# Shaping an antibody against a DUF951 domain-containing protein

Our target is a bacterial DUF951 domain-containing protein.

Target sequence: MKMKYKVNDIVTLKKGHPCGENKWEILRTGADIKLKCLGCDKIVWLTRLEFNKRIRKIQDKNGKFVSIVHYEPEDDE

Starting antibody Fv, numbered sequentially along each chain: VH: EVQLVQSGAEVKKPGSSVKVSCKASGGTFRRSAFSWVRQAPGQGLEWMGVIITVDGDANYAQKFQGRVTITADESTSTAYMELSSLRSEDTAVYYCARYGSRPPDDESWGQGTLVTVSS VL: NFMLTQPHSVSESPGKTVTISCTRSSGNIRGSSLQWYQQRPGSAPTTVIYEHDKRLSGVPDRFSGSIDSSSNSASLTISGLKTEDEADYYCQSFEFFELIVVFGGGTKLTVL

Modelled complex:
């Protein structure tokens, strides 16, 4: 599957952090995904498999959160 | 500094229910997770469940599914754990534990509540 | 879900260093927040380490926490061991996406 997200993308997950925030910055991709909660700066790690199950929306270049299901990353030229 | 004060000891008969309270003071109740953990005499710590105060989402250990209910009341800064269908093996000290989002005083434990189940 | 395995007991002399291990059975040790608790007889547990390696306010710096991804484990290290450190120690993992909390079985530390 072509990767729909990259480092520094801002995403939402199925469930927010206990601090009440549901905006996450991707700090690292790979077999494990490193995330930072933008509400409290706490770091969370998920396997790529678990992250792909939990991701719901991604912030596009205009700052709008759009569904990951319909999201097409910019051209990979 | 967050302090957690639990309700007093209880003696219960088999088949009844117990509801233990955990009042937080000296900090924020919101944006916290509260776990309930018990310890039978001579045994280790056993997790029962957790609640997230900001949205009320809760989950329970499989062993207690169907018998335990954990709630939180922000207006009184109090978390509750109710265990139903009590039996003698439920005799234990019940603790609440708080996980906040701000160091250094993010973590605290209540003093414990002894629940004795006997006929 | 996974298990956290600790040795049942450890002992060491005053002034020495002891390390208590906590091994996760499946999934990544980094995949959840890991705490260490101290419990003296007759008392409630108290937090020593939270989030793998952070000391709670008031905890002496001779207590330290670490994780090792290759062995999928966490460690609590107590240097300059004192008789007052004699207690039961528990590791605990909190995975907050599914709201899963797991406790280790506990380790009795004896200071001889």
């Amino acid at each position: 599957m072509k990767m729909k997200y990259k480092v520094n993308d801002i995403v939402t997950l199925k469930k927010g952090h206990p601090c009440g925030e549901n905006k996450w910055e991707i700090l690292r991709t790979g077999a494990d995904i490193k995330l930072k909660c933008l509400g409290c700066d706490k770091i969370v790690w998920l396997t790529r498999l678990e992250f792909n199950k939990r991701i719901r929306k991604i912030q596009d270049k205009n700052g709008k959160f759009v569904s990951i299901v319909h999201y097409e990353p910019e051209d990979d030229e | 500094e967050v302090q957690l004060v639990q309700s007093g000891a209880e003696v219960k008969k088999p088949g009844s229910s117990v509801k233990v309270s955990c009042k937080a003071s000296g900090g924020t109740f919101r944006r916290s997770a509260f776990s309930w953990v018990r310890q039978a005499p001579g045994q280790g710590l056993e997790w029962m469940g957790v609640i997230i105060t900001v949205d009320g989402d809760a989950n329970y250990a499989q062993k207690f599914q169907g018998r335990v209910t954990i709630t939180a009341d922000e207006s009184t800064s109090t978390a509750y754990m109710e265990l139903s269908s009590l039996r003698s093996e439920d005799t234990a000290v019940y603790y609440c534990a708080r996980y906040g989002s701000r160091p250094p005083d993010d973590e605290s434990w209540g003093q414990g509540t002894l629940v004795t189940v006997s006929s | 879900n996974f298990m956290l395995t600790q040795p049942h007991s450890v002992s060491e002399s005053p002034g020495k260093t002891v390390t208590i291990s906590c091994t996760r059975s499946s999934g990544n040790i980094r995949g959840s927040s890991l705490q260490w608790y101290q419990q003296r007889p007759g008392s409630a547990p108290t937090t020593v380490i939270y989030e793998h390696d952070k000391r709670l306010s008031g905890v002496p710096d001779r207590f330290s926490g670490s994780i090792d991804s290759s062995s999928n484990s966490a460690s609590l290290t107590i240097s300059g061991l004192k008789t007052e450190d004699e207690a039961d120690y528990y590791c605990q993992s909190f995975e907050f996406f599914e709201l899963i909390v797991v406790f280790g079985g506990g380790t009795k530390l004896t200071v001889l």

Every structure and binding outcome we discuss comes from computation, and nothing has been measured.

## 1. Light-chain F97Q

We begin with light-chain F97Q, in CDR-L3, and predicted affinity decreases. In the starting design, Phe97 rests against the target's Leu13, Val44, Leu46 and Arg54, a largely hydrophobic patch. A polar amide is probably a poor substitute for an aromatic ring there, although the mutant yields no reliable pose for us to check. The starting design remains our incumbent, the best so far.

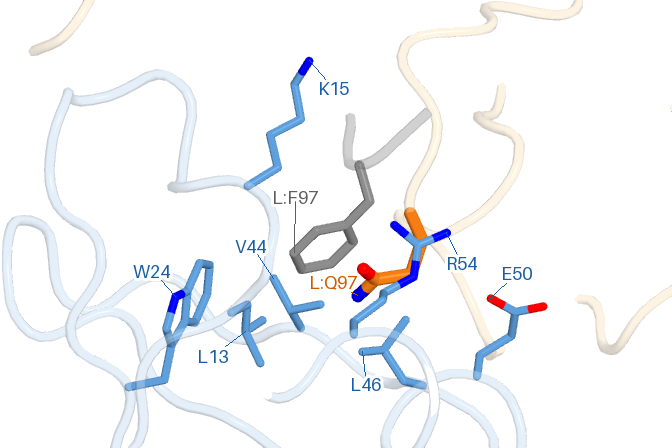
Light-chain F97Q laid onto the earlier pose, with the old side chain gray, the new one orange, and target residues including Leu13, Val44, Leu46 and Arg54 blue. Each close-up shows one of several predicted models, with close polar atoms joined by dashes; the text goes by what most predictions agree on, which may be fewer bonds.

## 2. Light-chain R30I and F97M

Next we pair light-chain R30I with F97M, and computed binding goes down. Arg30, in CDR-L1, lies against target Trp45 but also near the positive charge of target Arg28. Isoleucine would remove that repulsion, and methionine keeps position 97 hydrophobic, though without a ring. The mutant cannot be placed with confidence, and we cannot divide the blame. Neither mutation stays.

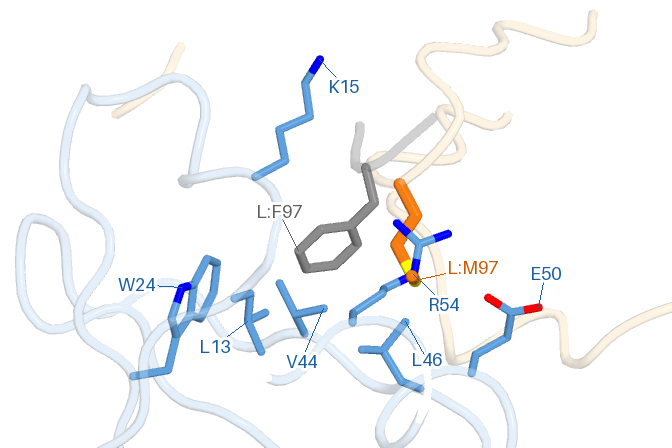
Light-chain F97M laid onto the earlier pose, near target Leu13, Val44, Leu46 and Arg54.

## 3. Heavy-chain T53V

The heavy-chain T53V mutant is predicted to bind worse. It exchanges a hydroxyl for a methyl group in CDR-H2. Thr53 has no consistent contact with the target and the mutant's pose is uncertain, so contacts do not explain the result. We keep threonine.

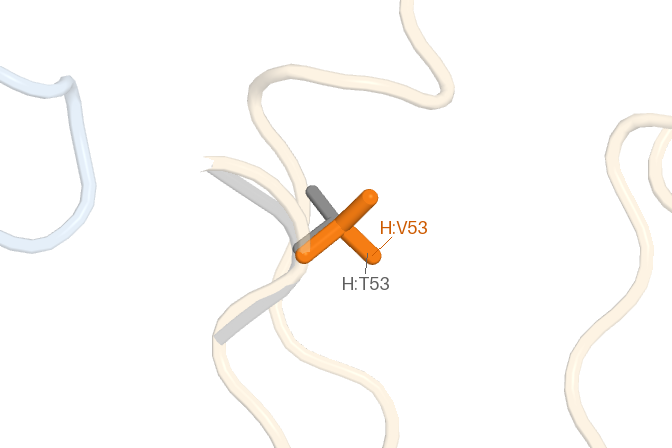
Heavy-chain T53V laid onto the earlier pose, with no target residue close enough to draw.

## 4. Light-chain R30S and E51D

With light-chain R30S and E51D, predicted affinity is lower. In the incumbent, Arg30 leans on target Trp45, while Glu51 in CDR-L2 forms a salt bridge with target Lys42. Both replacements are shorter and may fail to reach those partners, but we have no dependable pose to confirm it. The starting design stands.

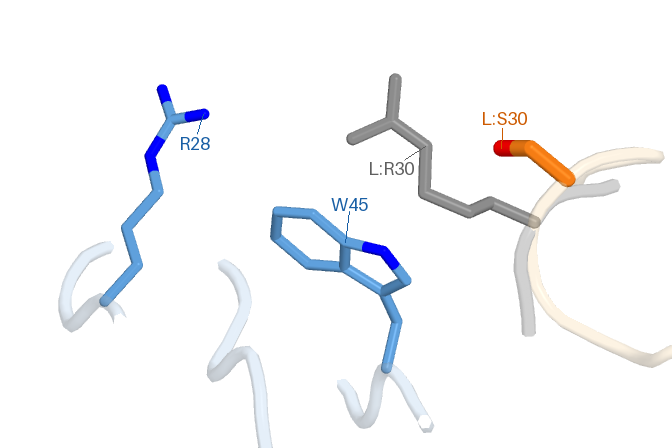
Light-chain R30S beside target Arg28 and Trp45.

## 5. Heavy-chain S101G, light-chain G31W and F96I

Now heavy-chain S101G arrives with light-chain G31W and F96I, and predicted affinity increases.

Let's take them in turn. In CDR-H3, position 101 gives up its contact with target Cys19 and only grazes Cys40 and Lys42. In CDR-L1, where glycine merely brushed target Trp45, tryptophan hydrogen-bonds to Asp32 and lies against Thr47. In CDR-L3, isoleucine retains phenylalanine's contacts with target His17, Pro18 and Val44 but loses Trp24.

Their neighbours respond too. Heavy-chain Arg102 gains a hydrogen bond to the backbone of target Gly39, light-chain Phe94 meets target Pro18, and contact with target Lys15 passes from light-chain Leu99 to Phe97. Perhaps glycine's flexibility helps CDR-H3 settle, but no single mutation can claim the gain. All three enter the incumbent.

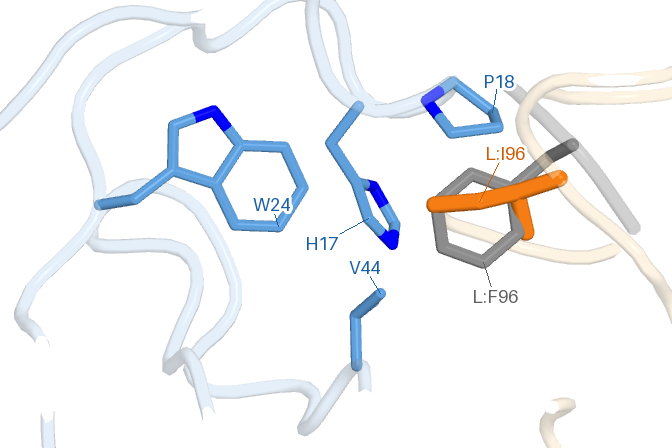
Light-chain F96I among target His17, Pro18, Trp24 and Val44.

## 6. Heavy-chain T28N and D55N

Heavy-chain T28N and D55N give a mutant that is superior by the score. Neither position, in CDR-H1 and CDR-H2 respectively, holds a steady target contact before or after. The differences appear on the light chain: Trp31 settles against target Trp45, Phe97 makes a backbone hydrogen bond to target Lys15, and Arg30 is no longer close to target Arg28. These look favourable, but the contacts do not tell us how the mutations bring them about. We carry both forward.

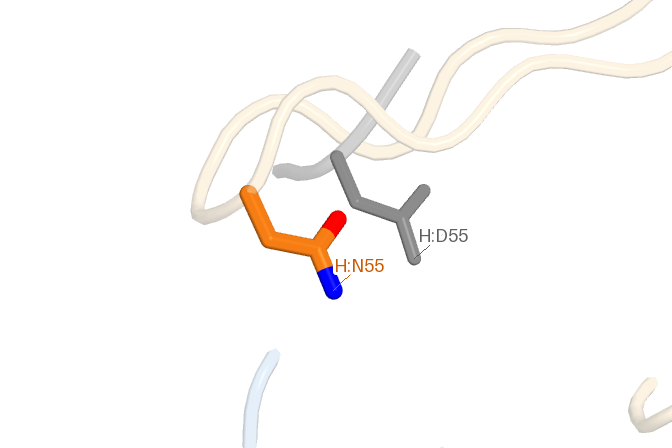
Heavy-chain D55N, with no target residue near enough to show.

## 7. Heavy-chain E107Y and light-chain L99Y

When we add heavy-chain E107Y and light-chain L99Y, computed binding goes up. Leu99, in CDR-L3, only skimmed target Pro18. Tyrosine lays its ring against Lys15 and Pro18 and hydrogen-bonds to the backbone of Gly16, which seems a good match for a loop offering both nonpolar surface and exposed backbone. In CDR-H3, Tyr107 lightly touches target Lys42, where glutamate had no lasting contact.

Elsewhere, new hydrogen bonds join heavy-chain Arg31 to the target's Gly20 backbone, the heavy-chain Gly101 backbone to target Lys42, and the backbones of light-chain Trp31 and target Trp45. Light-chain Phe94 loses its Pro18 contact, and Phe97 its hydrogen bond. Both tyrosines join the incumbent, with the credit shared.

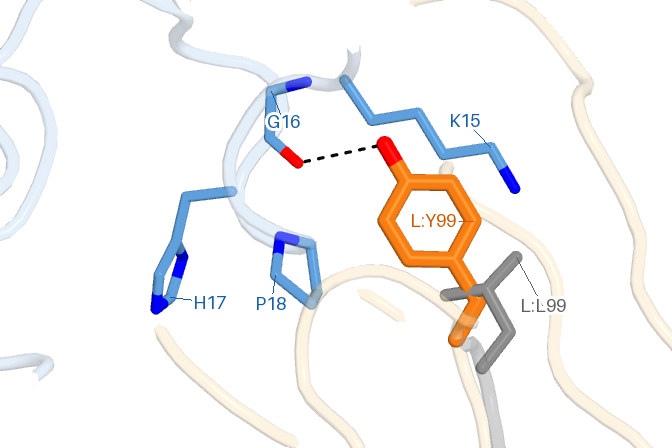
Light-chain L99Y alongside target Lys15, Gly16, His17 and Pro18.

## 8. Light-chain W31G

Light-chain W31G restores the original glycine, and predicted affinity is essentially unchanged. Packing against target Trp45 and Thr47 disappears, yet the backbone-to-backbone hydrogen bond with Trp45 survives. We can infer that the large indole adds little net benefit here, since even glycine can pair with this target strand. The incumbent keeps Trp31.

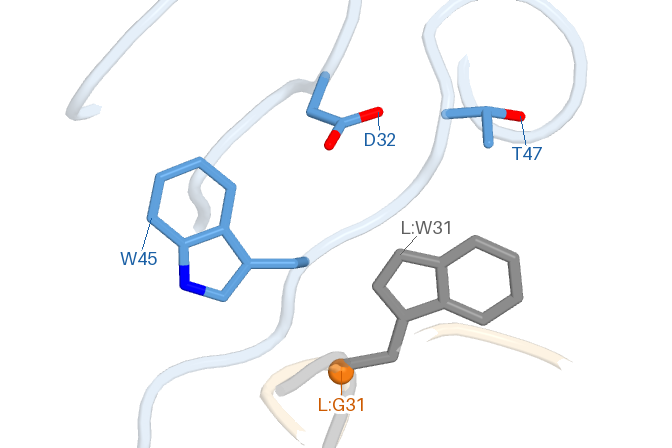
Light-chain W31G near target Asp32, Trp45 and Thr47.

## 9. Heavy-chain S32Y and light-chain Y99D

Combine heavy-chain S32Y with light-chain Y99D, and predicted affinity decreases sharply. Ser32, in CDR-H1, sits at the fringe of target Pro18 and Cys19, where tyrosine might be too bulky. Aspartate at 99 removes the ring that covered target Lys15 and Pro18. Either could be costly, but without a trustworthy pose these remain guesses. We discard both.

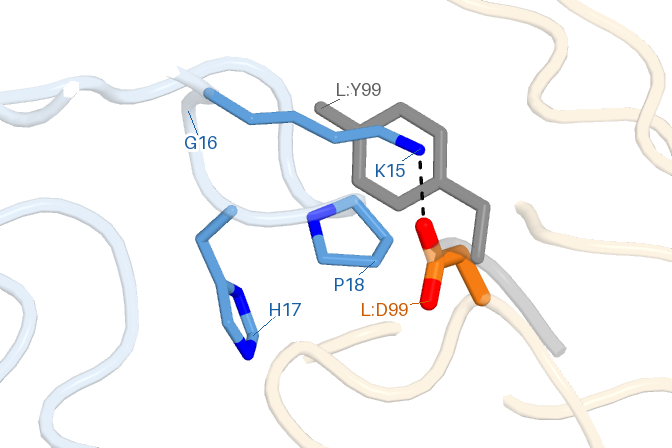
Light-chain Y99D with the target loop from Lys15 to Pro18.

## 10. Heavy-chain A33L and R102N

The mutant carrying heavy-chain A33L and R102N is predicted to bind far worse. Position 33, in CDR-H1, contacts target Pro18 with either side chain. Arg102, however, had a hydrogen bond to the target's Gly39 backbone, contact with Cys40 and a salt bridge to Asp41. The shorter, neutral asparagine just grazes Cys40.

Heavy-chain Arg31 also loses its bonds to target Gly20 and Glu21, and light-chain Trp31 its backbone bond to target Trp45, although light-chain Phe97 regains its bond to Lys15. Losing Arg102 is the likelier cause, but it is not tested alone. The incumbent holds.

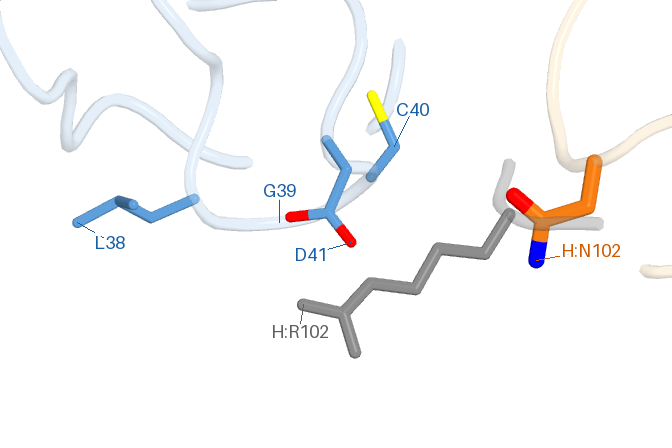
Heavy-chain R102N facing target Leu38, Gly39, Cys40 and Asp41.

## 11. Light-chain S33G

With light-chain S33G, in CDR-L1, predicted affinity is higher. Serine had no stable target contact, and glycine makes only a glancing one with Ile43. Light-chain Phe97 recovers its backbone hydrogen bond to target Lys15, while light-chain Glu51 loses its salt bridge to target Lys42. That trade does not obviously explain the gain; removing the side chain may let the loop fit more comfortably. This mutant becomes the incumbent.

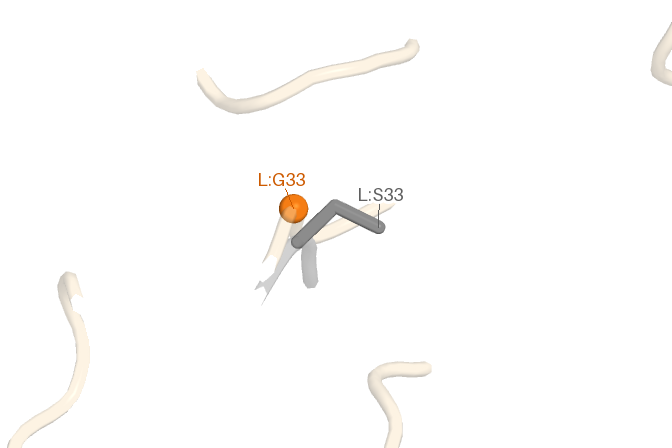
Light-chain S33G, with no target residue within drawing range.

## 12. Light-chain Y99T

Light-chain Y99T is inferior by the score. Threonine finds a hydrogen bond to target Lys15 but gives up tyrosine's packing and its bond to the Gly16 backbone. The losses spread: heavy-chain Arg31 and Ala33 let go of target Glu21 and Pro18 respectively, and light-chain Ile96 leaves target Val44. Tyrosine may therefore help seat the wider interface, and we retain it.

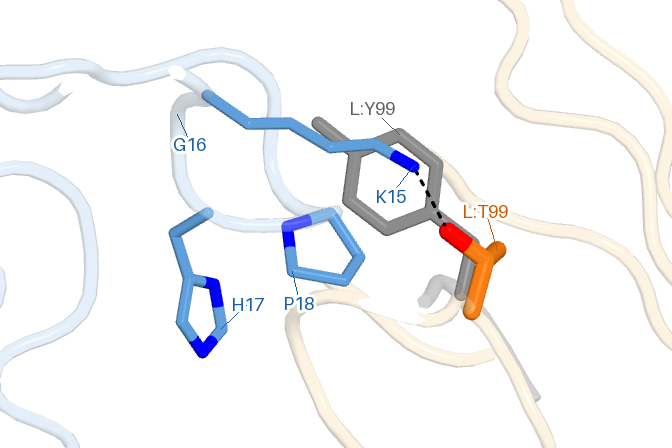
Light-chain Y99T next to target Lys15, Gly16, His17 and Pro18.

## 13. Light-chain W31G and Y99G

Here light-chain W31G and Y99G come together, and computed binding goes down. Gly31 again keeps the backbone bond to target Trp45, but Gly99 makes no persistent contact. Heavy-chain Arg31 shifts from target Gly20 and Glu21 to Cys19, heavy-chain Ala33 loses target Pro18, and light-chain Asn28 gains a hydrogen bond to target Asp32. Because W31G alone was about neutral in the previous incumbent, suspicion falls on Y99G. Neither is kept.

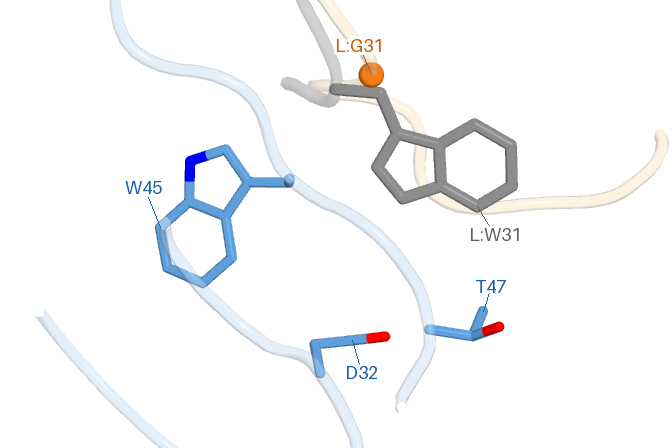
Light-chain W31G with target Asp32, Trp45 and Thr47.

## 14. Light-chain F97I and Y99A

For light-chain F97I with Y99A, predicted affinity is much lower. Phe97 spanned the target's Leu13, Lys15, Trp24, Val44, Leu46 and Arg54. Isoleucine reaches only Leu46, and the backbone bond to Lys15 is gone. Ala99 has no steady partner, and heavy-chain Arg31 loses its bond to target Gly20. Hydrophobic character alone appears insufficient without the rings' reach, though we cannot separate the two effects. The incumbent stays.

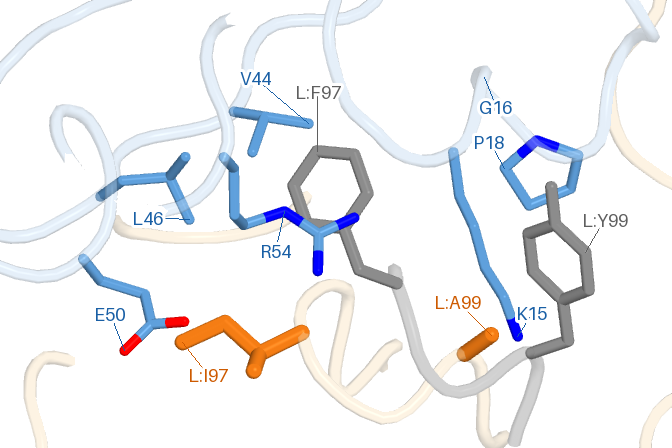
Light-chain F97I and Y99A amid target residues including Lys15, Pro18, Val44, Leu46 and Arg54.

## 15. Light-chain Y99N

The light-chain Y99N mutant is predicted to bind worse. Asparagine only brushes target Lys15 and Pro18 and, although it can form hydrogen bonds, misses the Gly16 backbone. No other contacts change, which suggests that tyrosine's length and flat surface matter in their own right. Tyr99 stays.

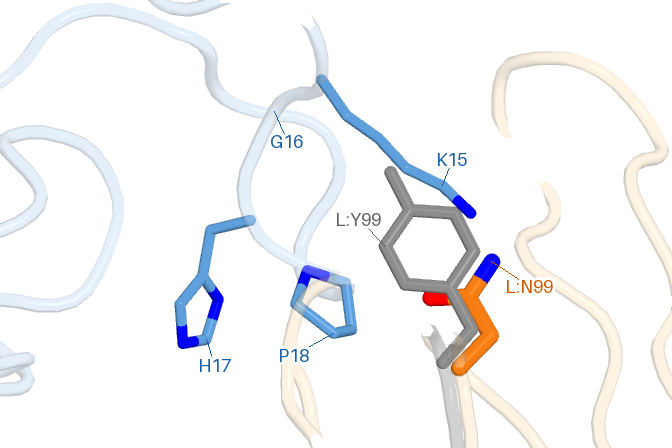
Light-chain Y99N beside target residues Lys15 through Pro18.

## What this target wants

Our overall best is mutant 11, predicted to bind far better than the start. It carries heavy-chain T28N, D55N, S101G and E107Y, and light-chain G31W, S33G, F96I and L99Y.

Final sequence: VH: EVQLVQSGAEVKKPGSSVKVSCKASGGNFRRSAFSWVRQAPGQGLEWMGVIITVNGDANYAQKFQGRVTITADESTSTAYMELSSLRSEDTAVYYCARYGGRPPDDYSWGQGTLVTVSS VL: NFMLTQPHSVSESPGKTVTISCTRSSGNIRWSGLQWYQQRPGSAPTTVIYEHDKRLSGVPDRFSGSIDSSSNSASLTISGLKTEDEADYYCQSFEIFEYIVVFGGGTKLTVL

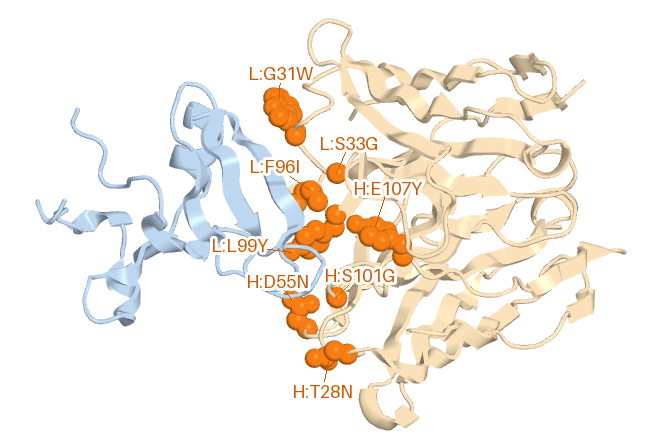
The whole final complex, with the target pale blue, the binder pale orange, and side chains that differ from the start as orange spheres.

So what should you take away? The predictions favour two aromatic residues in light-chain CDR-L3: Phe97 across the target's hydrophobic patch around Leu13, Trp24, Val44 and Leu46, and Tyr99 along its Lys15 to Pro18 loop. Light-chain Ile96 and heavy-chain Ala33 and Ile52 surround target Pro18 with further nonpolar surface.

Around that core, the confidently modelled interface pairs opposite charges. Heavy-chain Arg31, Arg102 and Asp106 meet target Glu21, Asp41 and Lys42 respectively, while light-chain Arg30 and Glu98 meet target Asp32 and Arg54. In light-chain CDR-L1, glycine is favoured over serine at 33, and position 31 makes its backbone bond as either tryptophan or glycine.

The predictions argue against smaller, non-aromatic residues at light-chain 97 and 99, and against valine at heavy-chain 53. With less certainty, since those mutations came in pairs, they also discourage shortening heavy-chain Arg102 or light-chain Arg30 and Glu51, and adding bulk at heavy-chain 32 and 33.